# Recognition of an archaeal YggU family protein by a helical minibinder

The target was a YggU family protein from Archaea. Its site comprised a helix near the N-terminus, the end of a second helix and the adjoining loops, where leucine and isoleucine side chains lay among charged neighbours.

Target sequence: MERLQLVLGMIAKDVFRVLVRPNAMKSAILGFDDARQAYRVAIAAPAEGNRANLELMRFLSKELGRKVRIVSGLRNKLKTIRADQ

Starting minibinder, 74 residues: SVREIVEALVRKFQRLFAAAFAVPSDAGFEELVRQMQGTLPELLRYSPRIGRVVGRTLKEFIKEQREERRRAAQ

In silico complex, binder last:
Amino acid sequence: MERLQLVLGMIAKDVFRVLVRPNAMKSAILGFDDARQAYRVAIAAPAEGNRANLELMRFLSKELGRKVRIVSGLRNKLKTIRADQ
Amino acid sequence: SVREIVEALVRKFQRLFAAAFAVPSDAGFEELVRQMQGTLPELLRYSPRIGRVVGRTLKEFIKEQREERRRAAQ
Repeated sequence: MERLQLVLGMIAKDVFRVLVRPNAMKSAILGFDDARQAYRVAIAAPAEGNRANLELMRFLSKELGRKVRIVSGLRNKLKTIRADQ
Repeated sequence: SVREIVEALVRKFQRLFAAAFAVPSDAGFEELVRQMQGTLPELLRYSPRIGRVVGRTLKEFIKEQREERRRAAQ
């Protein structure tokens, strides 16, 4: 229910922001943060190096059915995502 | 264009989903479900990958809502 709205909202946009929580047990879309205007996403990977970023891109691409890339915020929890068809 | 068609179909799903989540009657809920299910083949035609994601997520929503409505009727 909330998940369907979150997924549809992200699919409807070419560009959106995510607030990443690394070191999670499971990668998951958690909700929407109104104050930051960003989707909260848990990532089952360490924050170090590229590991969280690679898992984020893998996870979102699978969940949304679109290739994604991080266009800003590579070193920040708050990241801007571009999704392509 | 195909991109514009996919975007329009996704927005149609957003409207139908919001209405289905809010509707009080079981008959109204099932009618909105039929409309979403009827729209899915067109989305699958233009974007199989997006259509499969939406289809699986819709199936989960329908199952959960039917369960909730059954419990509320007890």

The binder approached with helices 1 and 3, covering target Leu4, Leu8, Ile11 and Leu64. Each mutant was made from, and compared with, the best design so far, called the template. All structures and effects described here were predicted by computation, and none was tested experimentally.

## The face of helix 3

R49E reversed the charge of binder Arg49, which rested against Gly65 in a target loop. What the substitution did was reduce predicted binding. The mutant could not be placed reliably on the target, so its contacts were unknown. The length of arginine, its positive charge, or both may have suited this loop.

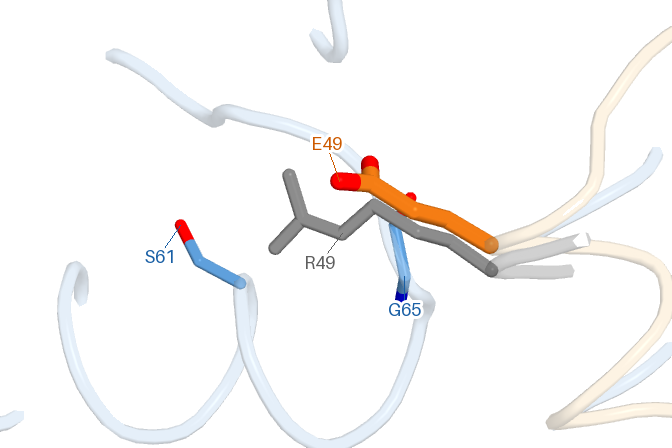
R49E beside target Ser61 and Gly65, with the old side chain in gray, the new one in orange and target residues in blue. Only one of the repeated predictions is pictured each time, with dashes for its possible hydrogen bonds; only those that persist from model to model count as bonds in the text.

V54D put a carboxylate in place of binder Val54, which touched target Leu8. The computed verdict was a large loss. No dependable binding geometry emerged. A likely reason was the cost of stripping water from a charged group and setting it against a leucine, which offers no polar partner in return.

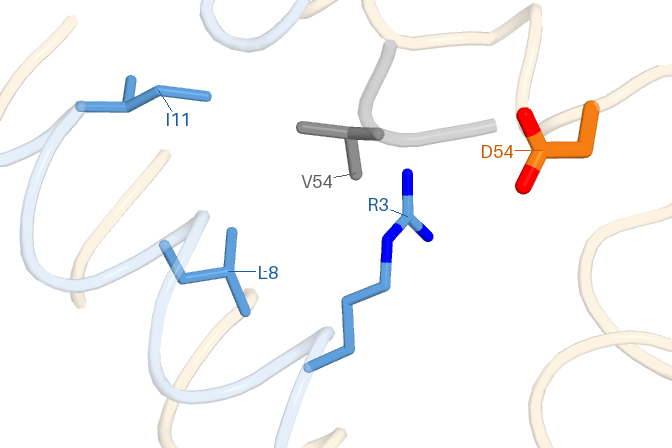
V54D laid onto the template's pose, with target Arg3, Leu8 and Ile11.

Binder Leu58 only grazed target Leu4. When L58W was introduced into the template, predicted binding declined. The arrangement of the complex became uncertain. A lightly engaged residue need not have spare room around it, and the large indole may have crowded the target or the binder's own helices.

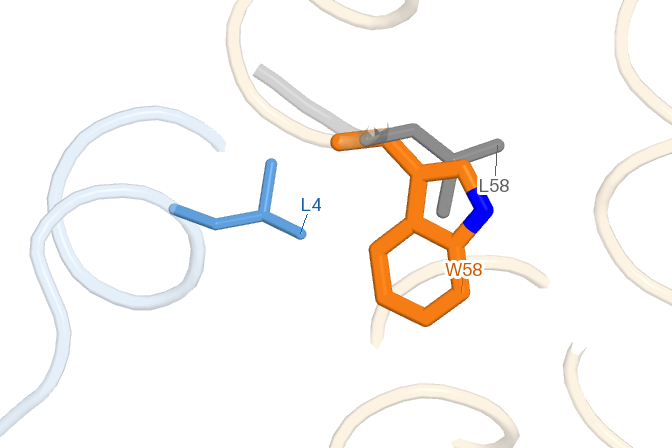
L58W near target Leu4.

R49Y replaced the binder arginine lying against target Gly65 with an aromatic residue. This mutant was predicted to bind far less tightly than the template. Its position on the target was unresolved. Because neutral tyrosine fared poorly, as glutamate had, losing arginine seemed a better common explanation than gaining a negative charge.

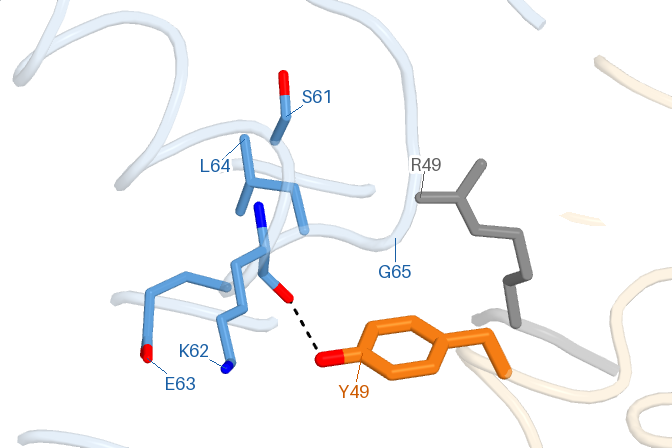
R49Y with target Ser61, Lys62, Glu63, Leu64 and Gly65.

I50T altered binder Ile50, which contacted both target Ile11 and Arg66. The modelled outcome was a strongly destabilized complex. No trustworthy contacts could be assigned. Threonine keeps the branching of isoleucine but is shorter and more polar, so it probably offered too little hydrocarbon to bridge these two parts of the target.

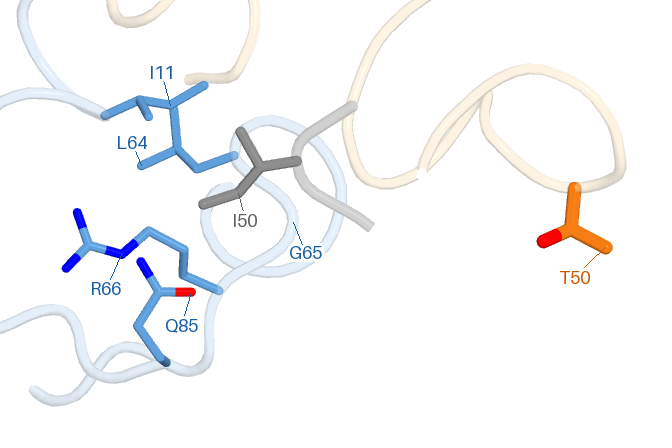
I50T superimposed on the template's pose, with target Ile11, Leu64, Gly65, Arg66 and Gln85.

I50Y placed a phenol ring where the same isoleucine met target Ile11 and Arg66. The mutant's predicted grip on the target was looser than before. It too lacked a well-defined binding mode, although the penalty was smaller than for threonine. Tyrosine may have supplied useful nonpolar surface in a shape that fitted poorly.

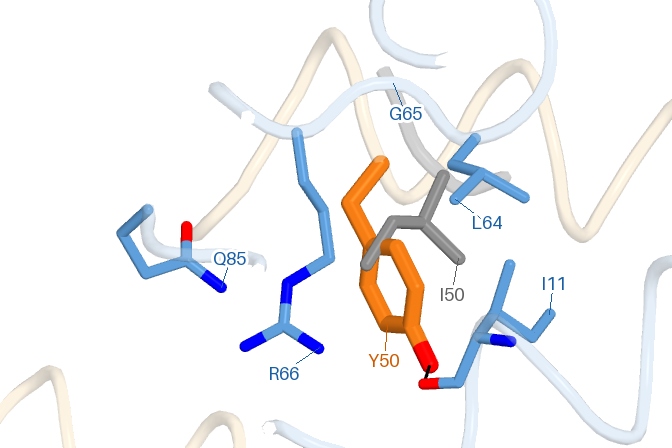
I50Y among target Ile11, Leu64, Gly65, Arg66 and Gln85.

## The target's N-terminal helix and the Arg66 loop

F21V shortened Phe21 on binder helix 1, whose ring lay against target Met1. Its effect was to boost predicted binding. Val21 made no consistent contact with the target, so new contacts did not explain the gain. Possibly a bulky ring at the target's chain end had hindered seating elsewhere. The F21V mutant became the template.

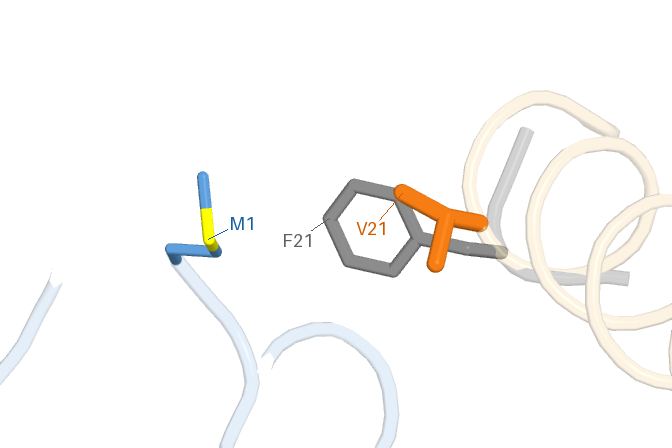
F21V near target Met1.

I50M exchanged the helix 3 isoleucine touching target Ile11 and Arg66 for an unbranched side chain. The predicted verdict was roughly neutral. Met50 kept both partners, probably because methionine is nonpolar, and long and flexible enough to cover the same surface. With no clear advantage to the substitution, the template retained Ile50.

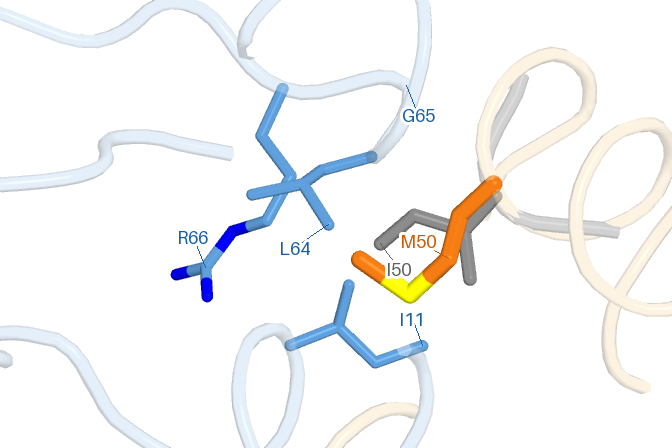
I50M with target Ile11, Leu64, Gly65 and Arg66.

Binder Gln14, on helix 1, leaned against target Leu8. When Q14F was introduced, predicted binding declined sharply. Phe14 still touched Leu8 and also reached target Gln5, so the contacts alone did not account for the loss. A rigid ring may have fitted less easily than glutamine, which can lie along a leucine while keeping its amide in water.

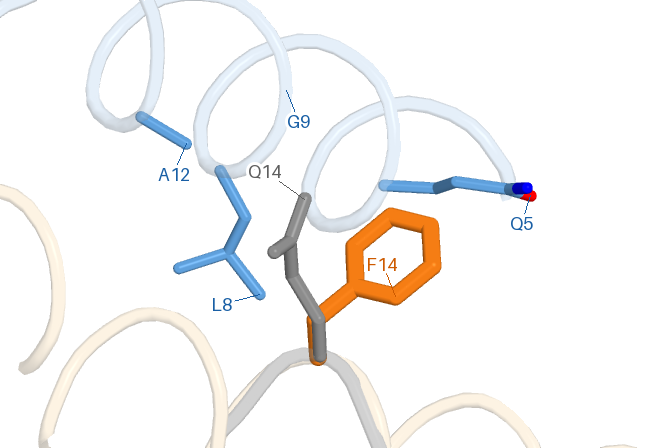
Q14F facing target Gln5, Leu8, Gly9 and Ala12.

I50D brought a negative charge to the binder position that contacted target Ile11 and Arg66. The resulting complex was computed to hold together far less tightly than the template's. No reliable structure was obtained. Although an arginine lay nearby, any attraction to it was apparently insufficient to repay the loss of nonpolar contact with Ile11.

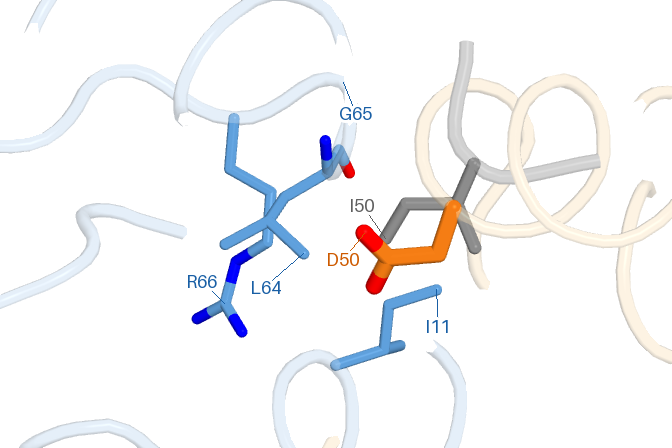
I50D with target Ile11, Leu64, Gly65 and Arg66.

V10A trimmed Val10 on binder helix 1, which sat against target Ile11 and Ala12. The predicted outcome was a less stable complex. Ala10 retained both partners, and binder Glu7 now touched Ala12 as well. Alanine probably filled the space less completely, since touching the same neighbours does not mean burying as much surface.

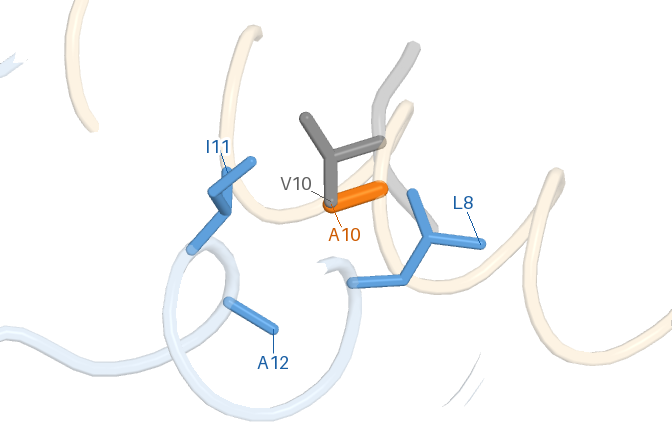
V10A opposite target Leu8, Ile11 and Ala12.

F61I removed the ring of Phe61 on binder helix 3, which in this template contacted target Glu2 and Leu4. The mutant's modelled grip was much looser than before. Its docking was too uncertain to interpret. Isoleucine is also hydrophobic, which suggested that the reach or flat face of phenylalanine mattered here.

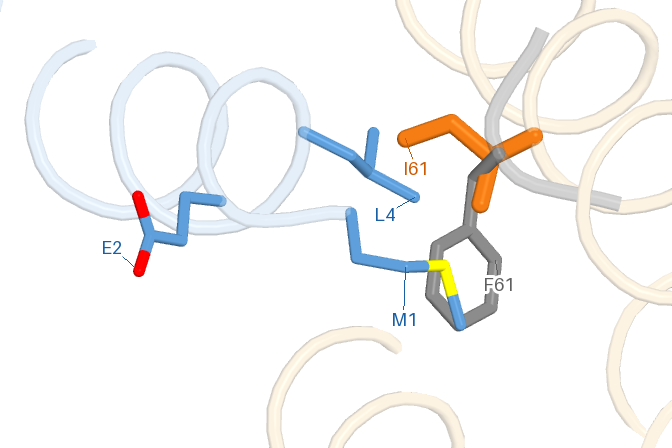
F61I beside target Met1, Glu2 and Leu4.

I50V took a single carbon from binder Ile50, the neighbour of target Ile11 and Arg66. What this did was reduce predicted binding greatly. No convincing placement was found. Since valine is nonpolar, polarity alone could not explain the pattern at this position. Reach seemed important: short valine, threonine and aspartate all lost heavily, bulky tyrosine lost less, and methionine was tolerated.

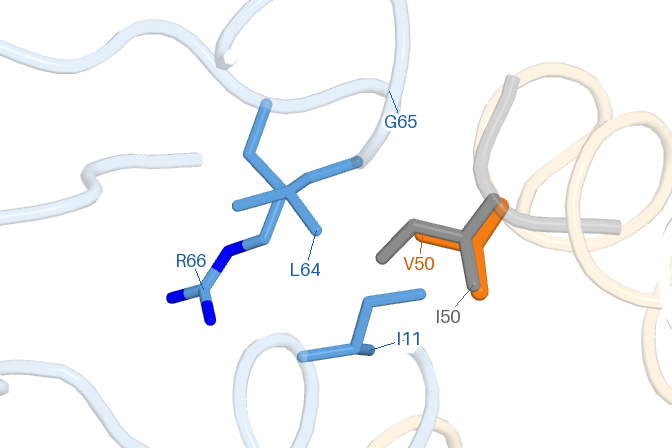
I50V laid onto the template's pose, with target Ile11, Leu64, Gly65 and Arg66.

## Around target Glu2, Gln5 and Leu8

F17S put a small polar residue in place of Phe17 on binder helix 1, which pressed against target Glu2, Leu4 and Gln5. The computed verdict was a large gain. Ser17 only brushed target Leu4, Gln5 and Leu8, while binder Glu68 now lay near the similarly charged target Glu2. Neither change was an obvious source of attraction, so the ring may have been obstructing a better overall fit. F21V/F17S became the template.

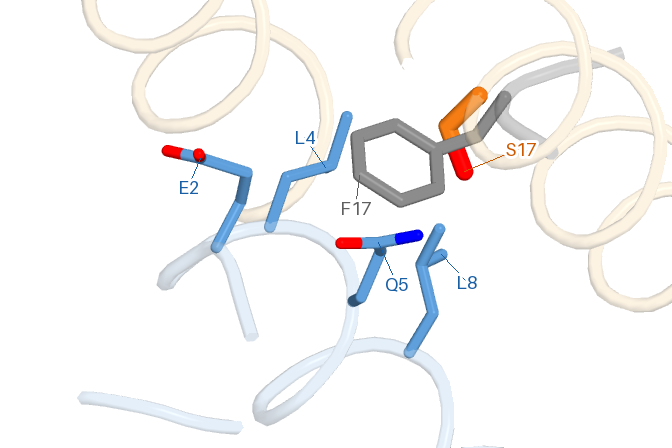
F17S with target Glu2, Leu4, Gln5 and Leu8.

Glu68, on binder helix 3, carried its negative charge close to that of target Glu2. When E68K was introduced into the template, predicted binding held about steady. Lys68 formed a salt bridge with Glu2, but a hydrogen bond from binder Thr57 to target Arg3 disappeared. The two changes may have cancelled, or the ion pair may have been worth little in competition with water. Glu68 was kept.

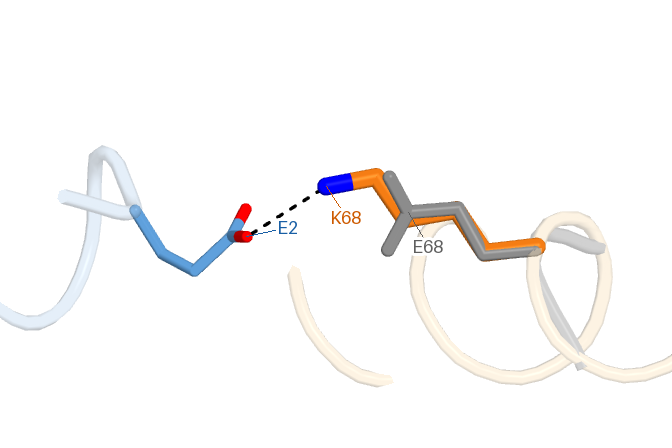
E68K near target Glu2.

Q14F was made again, now alongside Ser17, with binder Gln14 still resting on target Leu8. The mutant was expected to bind far less tightly than the template. Phe14 again met target Gln5 and Leu8, and binder Val10 gained contact with Leu8. The repeated penalty suggested a poor fit at position 14 itself, since removing the neighbouring Phe17 ring had not relieved it.

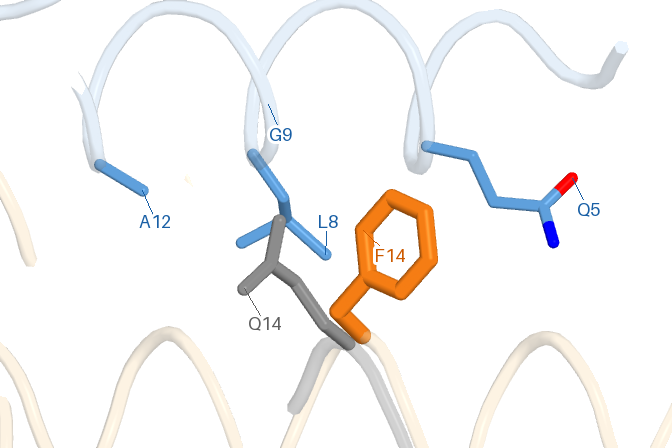
Q14F with target Gln5, Leu8, Gly9 and Ala12.

S17Y enlarged binder Ser17, which made only glancing contact with target Leu4, Gln5 and Leu8. The outcome, as modelled, was a destabilized complex. Tyr17 lay against target Glu2, Leu4 and Gln5 and hydrogen-bonded to Gln5, while binder Gln65 lost its hydrogen bond to Glu2. Both aromatic residues had now fared worse than serine, supporting the inference that bulk here compromised the fit elsewhere.

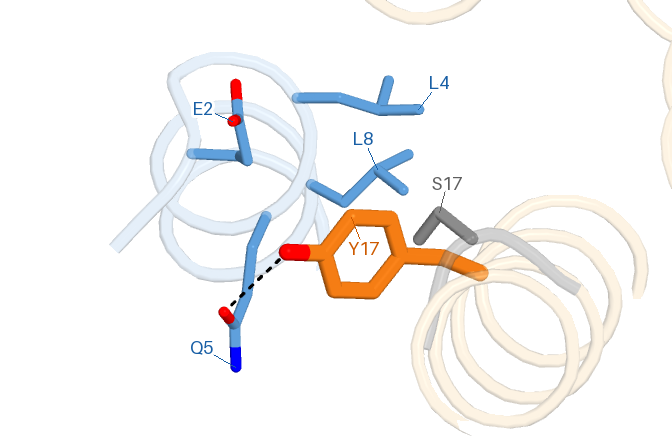
S17Y facing target Glu2, Leu4, Gln5 and Leu8.

F13L changed Phe13 on binder helix 1, a contact of target Leu8, to a smaller aliphatic residue. The mutant's predicted grip was tighter than before. Leu13 preserved that contact, binder Val10 also reached Leu8, and binder Arg3 gained a hydrogen bond to the backbone of target Ile11. Leucine may have let helix 1 settle more snugly while keeping Leu8 covered. The substitution was carried forward.

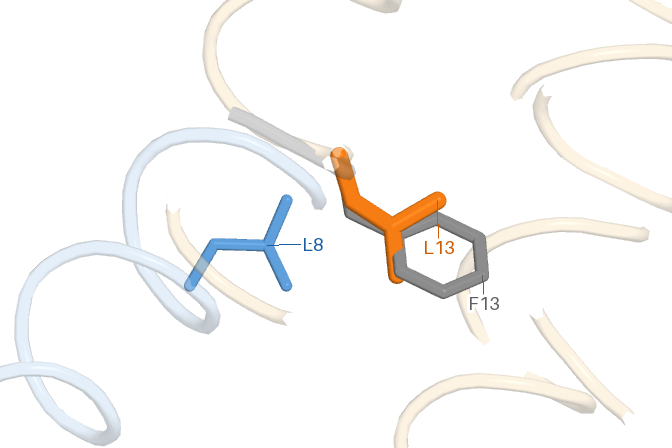
F13L against target Leu8.

## The interface as a whole

The best design was F13L/F17S/F21V. It was predicted to bind far better than the starting minibinder, and its interface was modelled with confidence.

Final sequence: SVREIVEALVRKLQRLSAAAVAVPSDAGFEELVRQMQGTLPELLRYSPRIGRVVGRTLKEFIKEQREERRRAAQ

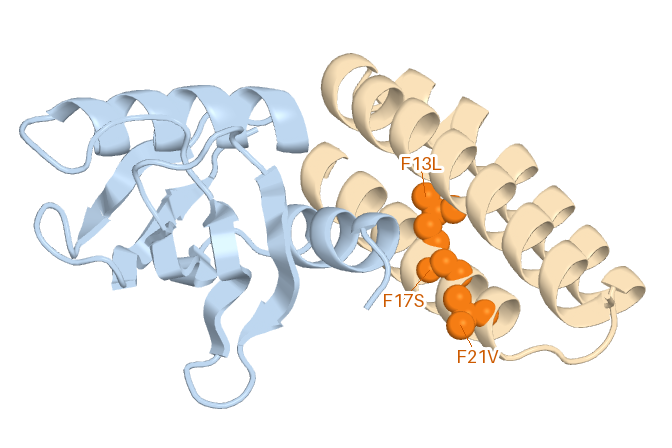
The final complex, with the target in pale blue, the binder in pale orange and the side chains introduced by F13L/F17S/F21V as orange spheres.

The predictions favored closely fitted nonpolar side chains over the target's leucines and isoleucine. On binder helix 3, position 50 needed isoleucine or methionine against target Ile11 and Arg66, Val54 suited target Leu8, and the Phe61 ring suited target Glu2 and Leu4. On helix 1, Val10, Leu13 and the flexible Gln14 converged on target Leu8, with Val10 also covering Ile11 and Ala12.

Around this core, binder Arg49 was preferred beside target Gly65. Salt bridges joined binder Arg3 to target Asp14 and binder Glu60 to target Arg3, while binder Val53 and Thr57 met target Leu64 and Leu4, respectively. No substitution tested the value of those four binder residues, and an added salt bridge from position 68 brought no clear predicted benefit.

The models disfavored acidic residues at binder positions 49, 50 and 54, shortened side chains at 10, 50 and 61, and aromatic replacements at 14, 49, 50 and 58. Along helix 1 they preferred leucine at 13, serine at 17 and valine at 21 to phenylalanine, even where the ring had touched more of the target.